Q: What is the target, and where does the binder sit on it?

A: It is an NAD(P)H dehydrogenase from Eubacteriaceae, possibly a single domain. The site is mostly loops, with parts of a helix and strands alongside. Every structure here, and every gain, loss or unchanged result, is a computed estimate rather than a measurement.

Q: Here is the target sequence: MMKNLLFVNACVRGSESRTKKLCDEFIKWLNNKEEYQIDECNLECEKITPMKSESLIRRNQLLEVEKYTDEMFIYAKKFAEADSIVVGAPYWDLSFPALIKVYFEAVSVCGITFQYGADGIPMGMCHAEKLYYVTSCGGFIGNFNFGYDYIKGLSMLYGIKNTEMIAAEGLDIIGMDVDAQMSKALERTKKL

And here is the starting 91-residue minibinder: GRRIKLKVEYEDKDIKAVNFAEQLRLALAVGLERMTEKLLRQFSDVDKELAERLIEAFRNHNIEKLAEYLKEMAKKMEKKGVKMKVKIVEE

Modelled complex:
């Protein structure tokens, strides 16, 4: 059975996104090492909305009767079944674009991506062993990357044992060799 | 199509066995094929030969044999305080 790679794409600038270029090169490298069927979820094109009171009530009603076939759960089910996951998001405001948070509200479903054990401790329900957070920054990220911290925390909740960051920095610094910075970011991950 | 539904009842203090059974119940109920196979492989810790038959039946999509072998495994899980009822259902 061919492995599936889920590409969660929050690179809203499309073909002009440097984060998207970095994702494409990294996914190409992964696919050269092991054959994947690439399943791209382009968040700009998806019809996901923030969880609000009405949608929360509807979700709780569906979960109470375990109606997992409802289309509300498609994102969570795809995420739970992926063999590998790449999340592409530019470094915005110490974090990621809001679409990432909205997407993960749809993915974080008790009973699908995680569950509470009889002892009250969360247990993961996701199959993937690795999640890659791919980002780029005009300057330098410094001490705070709350986007990656959030993704790493969710990976632990989901039972995904290895979470890694690929970050290309300094892309807007005058005189910076952008291609070299992109290659440097990829080289660190290729050693892992 | 047809699928296997588990019903899990908690009567014992073996939290690991209870959590495992609930994970398997959910994986089957949601239809998480890769997670289901991963969980079925863990039955090797209970009965290696029966686990191998479970995995073969699962890979071959033999729902009747899968239900049969899960019922056999459910008997072994009762020693751990977890009651699992196995049904073939239409959804």
């Amino acid at each position: 059975m061919m492995k599936n790679l889920l590409f969660v794409n929050a690179c809203v600038r499309g073909s002009e996104s440097r984060t998207k270029k970095l994702c494409d090169e990294f996914i190409k490298w992964l696919n050269n090492k092991e054959e994947y069927q690439i399943d791209e979820c382009n968040l700009e094109c998806e019809k996901i909305t923030p969880m609000k009171s009405e949608s929360l009530i509807r979700r709780n009603q569906l979960l109470e009767v375990e109606k997992y076939t409802d289309e509300m759960f498609i994102y969570a089910k795809k995420f739970a079944e992926a063999d590998s996951i790449v999340v592409g998001a530019p470094y915005w405001d110490l974090s990621f674009p809001a679409l990432i948070k909205v997407y993960f509200e749809a993915v974080s479903v008790c009973g699908i991506t995680f569950q509470y054990g009889a002892d009250g401790i969360p247990m993961g329900m996701c199959h993937a062993e690795k999640l890659y957070y791919v980002t780029s920054c005009g300057g330098f990220i410094g001490n705070f990357n709350f986007g990656y911290d959030y993704i790493k925390g969710l990976s632990m909740l989901y039972g995904i044992k290895n979470t890694e960051m690929i970050a290309a920095e300094g892309l807007d610094i005058i005189g910076m060799d952008v291609d070299a910075q992109m290659s440097k970011a990829l080289e660190r991950t290729k050693k892992l | 199509g047809r699928r296997i539904k588990l019903k899990v009842e908690y009567e014992d203090k073996d939290i690991k066995a209870v959590n495992f059974a609930e994970q398997l119940r959910l994986a089957l109920a949601v239809g998480l094929e890769r997670m289901t196979e991963k969980l079925l492989r863990q039955f090797s810790d209970v009965d290696k030969e029966l686990a191998e038959r479970l995995i073969e039946a699962f890979r071959n999509h033999n729902i009747e044999k899968l239900a049969e072998y899960l019922k056999e495994m459910a008997k072994k899980m009762e020693k751990k305080g977890v009651k699992m009822k196995v049904k073939i259902v239409e959804e």

How do they meet?

A: Binder helix 1 runs from target Asp119, past Met123 and Met125, to Glu66 and Tyr68. The following loop and the start of helix 2 gather around target Glu81. Each candidate is compared with the parent, the best design so far.

Q: What does A27M, in helix 1, do?

A: It makes a poorer predicted binder. Ala27 only grazes target Met125, whereas methionine packs against it. Binder Met35 gains contacts too, but Gln23 loses its packing on target Met125, and Arg34 on target Asp83. The larger side chain may unsettle its neighbours.

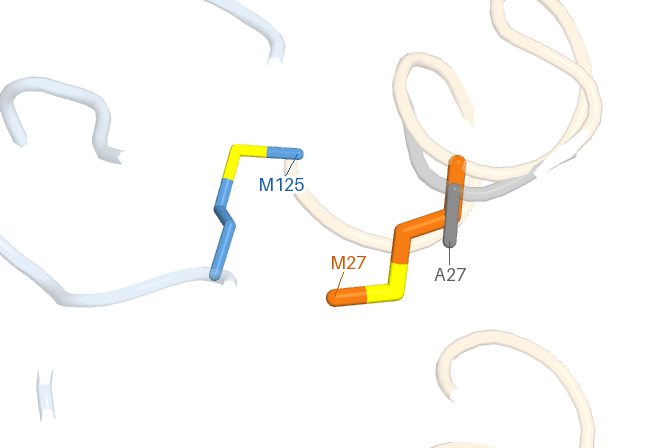
A27M beside target Met125, with the old side chain gray, the new one orange and the target blue. Only one of the repeated predictions is pictured each time, with dashes for its possible hydrogen bonds; only those that persist from model to model count as bonds in the text.

Q: And E22S with A27W, in the same helix?

A: The predicted loss is large. Glu22 and Ala27 lightly touch target Gln115 and Met125, respectively, and the candidate has no reliable placement. Together with A27M, this suggests limited room at position 27, though E22S may contribute.

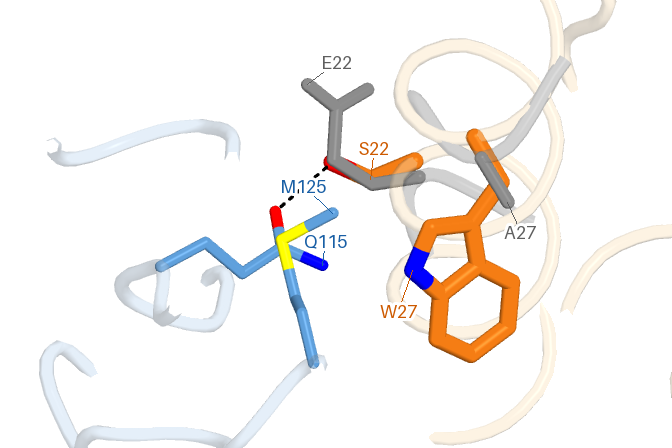
E22S and A27W with target Gln115 and Met125.

Q: What about I15Y, L26V and V30M in helix 1, plus L32V in the loop?

A: This is a far poorer predicted binder. In the parent, Ile15 rests on target Asp119, Leu26 on Gly111 and Gln115, Val30 on Tyr68, Lys77 and Ile112, and Leu32 on Ala80 and Glu81. Reshaping so much packing may spoil the fit, but the new arrangement is too uncertain to blame any one replacement.

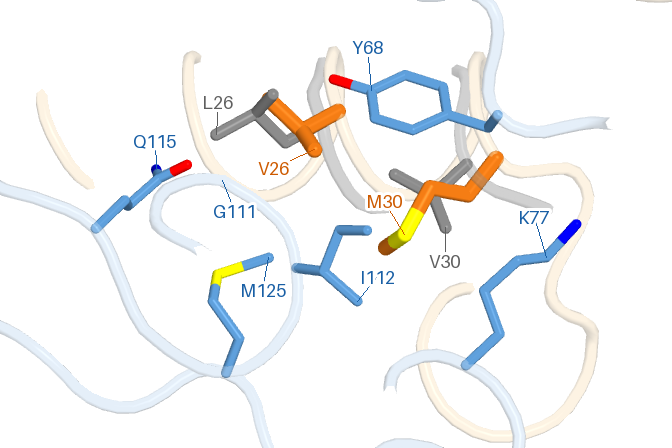
V30M and L26V among target Tyr68, Lys77, Gly111, Ile112 and Gln115.

Q: How does R25L, in helix 1, fare?

A: It brings a large predicted loss. Arg25 forms a salt bridge with target Glu66, while the shorter, uncharged leucine finds no lasting contact. That charge pair probably helps anchor the helix.

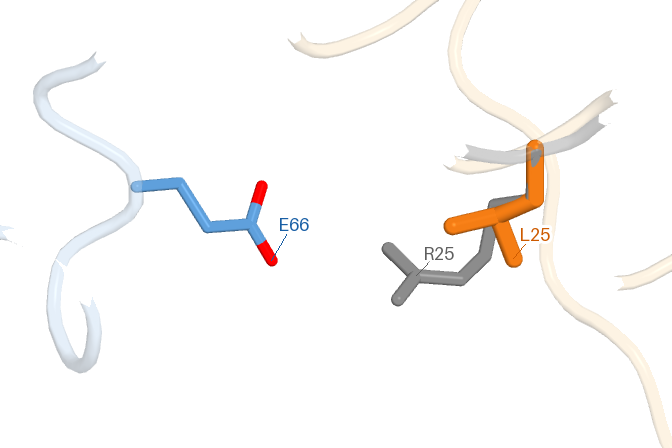
R25L with target Glu66.

Q: What happens with R34N, near the start of helix 2?

A: Predicted binding is about unchanged, so the parent stays. Arg34's salt bridge to target Asp83 disappears, as do its contacts with target Met1 and Met2. Asparagine keeps the backbone hydrogen bond to target Glu81 and the packing on Glu81 and His127, and adds a bond to Glu81's backbone. Binder Val18 also reaches target Ala118.

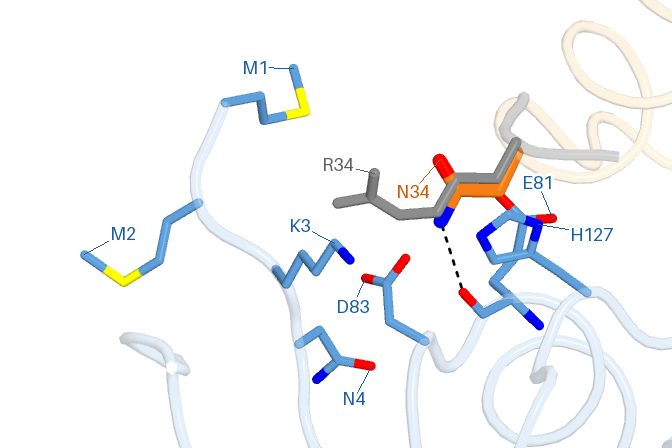
R34N with target Met1, Met2, Glu81, Asp83 and His127.

Q: And the smaller R34S?

A: It too is level with the parent in predicted binding, and is not kept. Serine retains the backbone bond to target Glu81 and the packing on His127, and binder Val18 again meets target Ala118. Arginine's long reach therefore looks dispensable here.

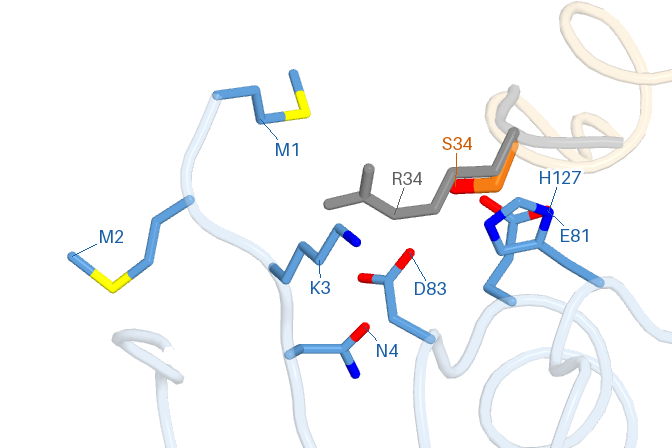
R34S with target Met1, Met2, Glu81, Asp83 and His127.

Q: What about two aromatics in helix 2, R34F and K38Y?

A: They give a much poorer predicted binder. The parent's Lys38 just brushes target His127, which Arg34 also contacts, and the candidate cannot be placed with confidence. Since position 34 tolerates losing its charge, ring bulk is a plausible cause, at either position.

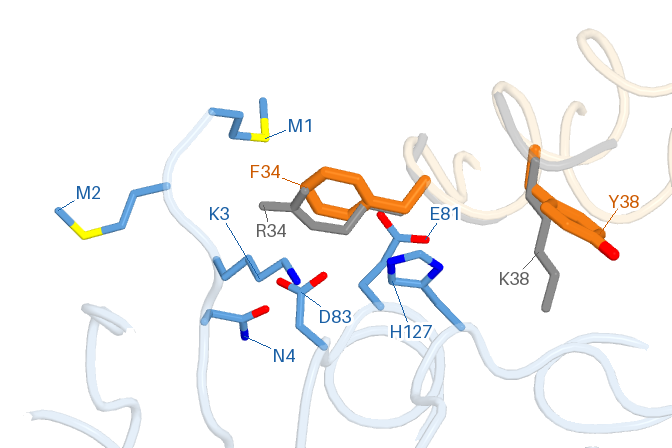
R34F and K38Y near target Met1, Glu81, Asp83 and His127.

Q: What does E33P do at the start of helix 2?

A: It yields a predicted gain and becomes the parent. Glu33 makes a backbone hydrogen bond to target Glu81, whereas proline packs against that residue. Proline often suits a helix's first turn, so it may steady this corner, and it also removes a negative charge near an acidic target residue.

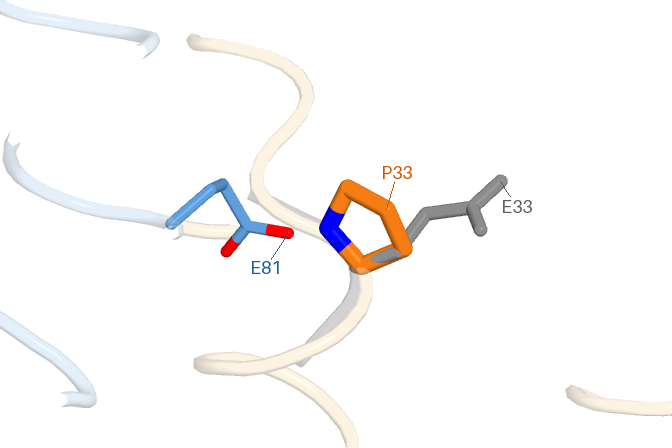
E33P beside target Glu81.

Q: And R25T in helix 1 together with P33Y?

A: A large predicted loss follows. Arg25's bridge to target Glu66 and Pro33's packing on target Glu81 are both given up, and no dependable complex emerges. Either replacement could be responsible.

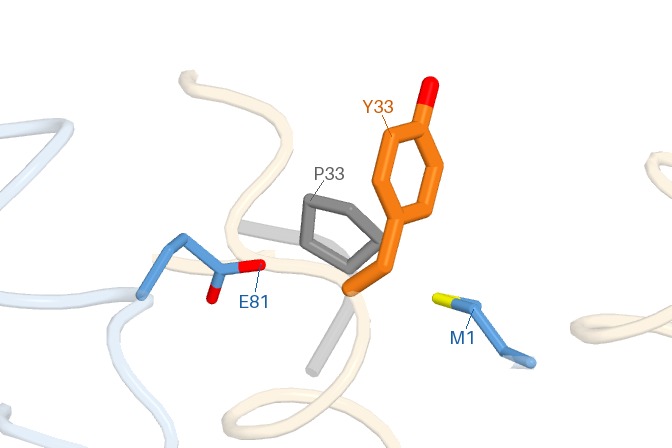
P33Y laid onto the parent's pose, with target Met1 and Glu81.

Q: How about K13A, in a loop, with L26K in helix 1?

A: This candidate is a better predicted binder, and both replacements carry forward. Position 13 has no stable target contact either way. Lys26 keeps leucine's packing on target Gln115 but not on Gly111. Binder Ile15 gains target Ala118, while binder Glu22 leaves target Met123. These contacts do not readily explain the gain.

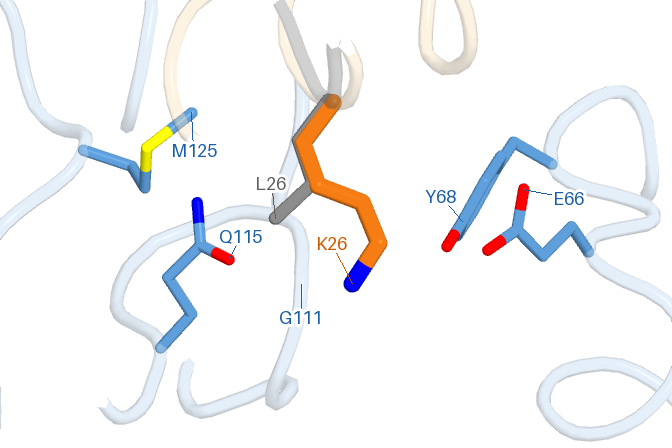
L26K with target Glu66, Tyr68, Gly111, Gln115 and Met125.

Q: What comes of I15L, R25K, L32T and K38T, spread from helix 1 to helix 2?

A: The result is a predicted loss. Leu15 preserves isoleucine's contacts, and Thr38 adds a hydrogen bond to target His127. However, Thr32 keeps target Glu81 while losing Lys77 and Ala80, and Lys25 fails to hold target Glu66. Positive charge alone seems insufficient for that bridge, though the loss cannot be assigned to one replacement.

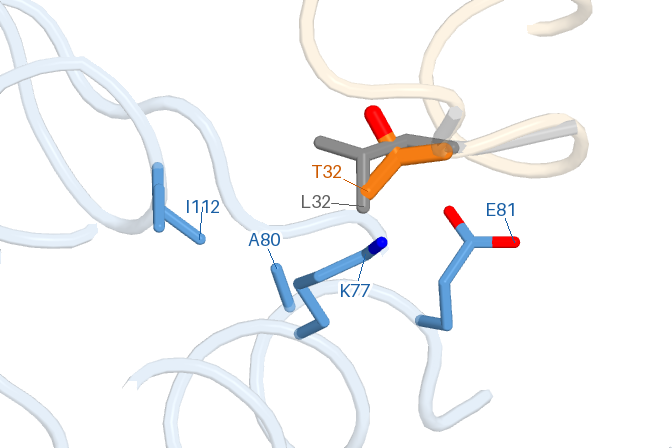
L32T with target Lys77, Ala80, Glu81 and Ile112.

Q: And N19I with Q23S, both in helix 1?

A: Predicted binding falls sharply. Asn19 and Gln23 hydrogen-bond to the backbones of target Ala118 and Gly124, respectively. Isoleucine's side chain cannot make such a bond and retains only packing on target Met123. Serine bonds to target Gln115 instead, leaving Met123 and Met125. The hold on this stretch probably loosens.

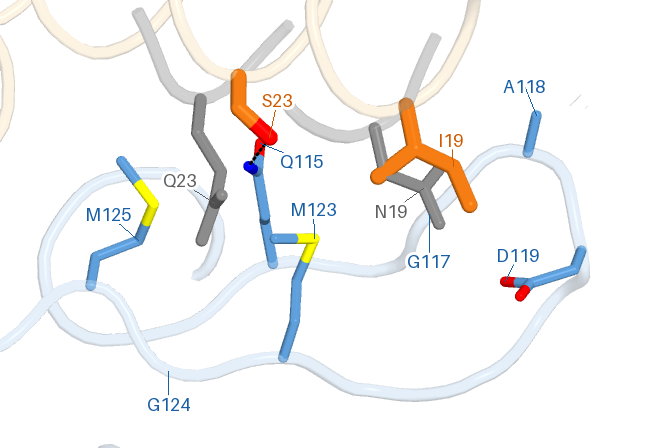
N19I and Q23S with target Gln115, Ala118, Met123, Gly124 and Met125.

Q: What about Q23K and A29L in helix 1, M35V in helix 2 and Y69L in helix 4?

A: Together they make a better predicted binder, which becomes the parent. Lys23 loses the bond to target Gly124 but still lies against Met123 and Met125. Leu29 extends alanine's contact with target Tyr68 to Glu66. Val35 trades target Met125 for Ala80 and keeps its backbone bond to Glu81. Position 69 makes no lasting target contact before or after. Binder Lys26 also gains packing and a hydrogen bond with target Tyr68. A closer fit there may help, but no replacement is isolated.

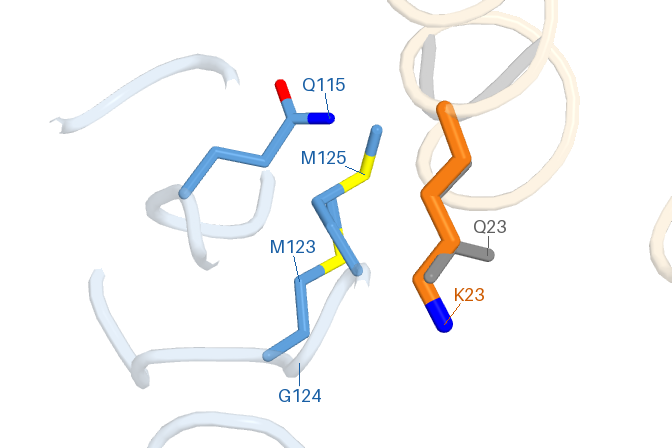
Q23K with target Gln115, Met123, Gly124 and Met125.

Q: How does R25I fare in this parent's helix 1?

A: It produces a predicted loss. Like leucine, isoleucine offers no steady contact in place of the bridge to target Glu66. Binder Lys26 also loses the salt bridge it makes to Glu66 in the parent, along with its packing on target Tyr68, so Arg25 may support its neighbour.

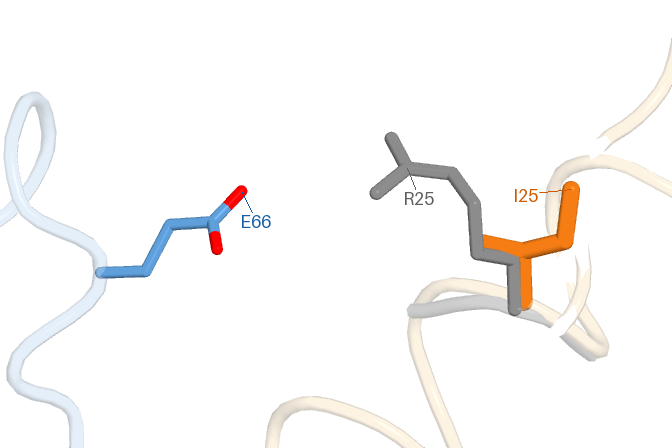
R25I with target Glu66.

Q: And K26L, which restores the starting residue?

A: Predicted binding holds about steady, and Lys26 stays. Leucine gives up the bridge to target Glu66 and the hydrogen bond to Tyr68, but nestles against target Tyr68, Gly111, Gln115 and Met125. Broader packing apparently offsets the polar contacts, which cautions against crediting the earlier gain to L26K alone.

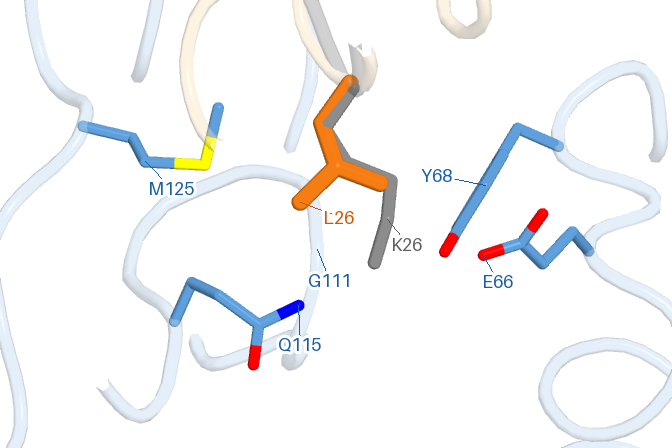
K26L with target Glu66, Tyr68, Gly111, Gln115 and Met125.

Q: What do I15R, K26H and L29W in helix 1 do, with L32H in the loop?

A: They make a far poorer predicted binder. New polar contacts do form: Arg15 bridges to target Asp119, while His26, Trp29 and His32 hydrogen-bond to target Gln115, the Glu66 backbone and Glu81, respectively. But position 26 leaves target Glu66 and Tyr68, binder Asn19 leaves target Gly117, and binder Val35 leaves target Ala80. The bulkier set may distort the fit, though the cause is unresolved.

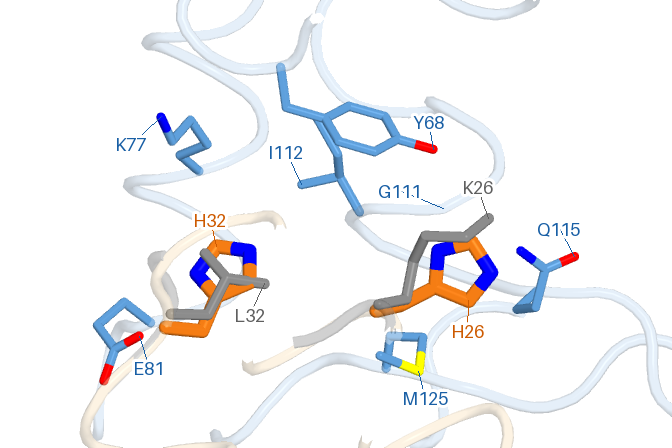
K26H and L32H with target Tyr68, Lys77, Glu81, Gly111 and Gln115.

Q: Which design is best overall?

A: The one carrying K13A, Q23K, L26K, A29L, E33P, M35V and Y69L. It is a far better predicted binder than the start, with a confidently modelled interface.

Its sequence is: GRRIKLKVEYEDADIKAVNFAEKLRKALLVGLPRVTEKLLRQFSDVDKELAERLIEAFRNHNIEKLAELLKEMAKKMEKKGVKMKVKIVEE

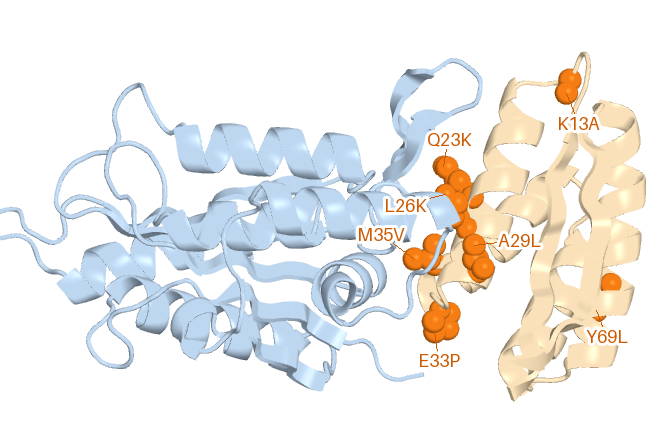
The whole final complex, with the target pale blue, the binder pale orange and side chains that differ from the start as orange spheres.

Q: What does this target want from a binder?

A: The clearest predicted preferences are arginine at binder position 25, pairing with target Glu66, and proline at 33, against target Glu81. Position 26 accepts either lysine's polar contacts or leucine's packing. Position 34 accepts arginine, asparagine or serine, each keeping the backbone bond to target Glu81.

Less certainly, because these positions change in groups, the predictions favor asparagine at 19 for the target Ala118 backbone, and a long side chain at 23 across target Met123 and Met125. They also favor medium-sized nonpolar residues at 29, 30, 32 and 35, covering target Tyr68, Lys77, Ala80 and Ile112.

They disfavor replacing Arg25, adding bulk at 27, placing aromatics at both 34 and 38, and reshaping the packing positions with several ring side chains at once.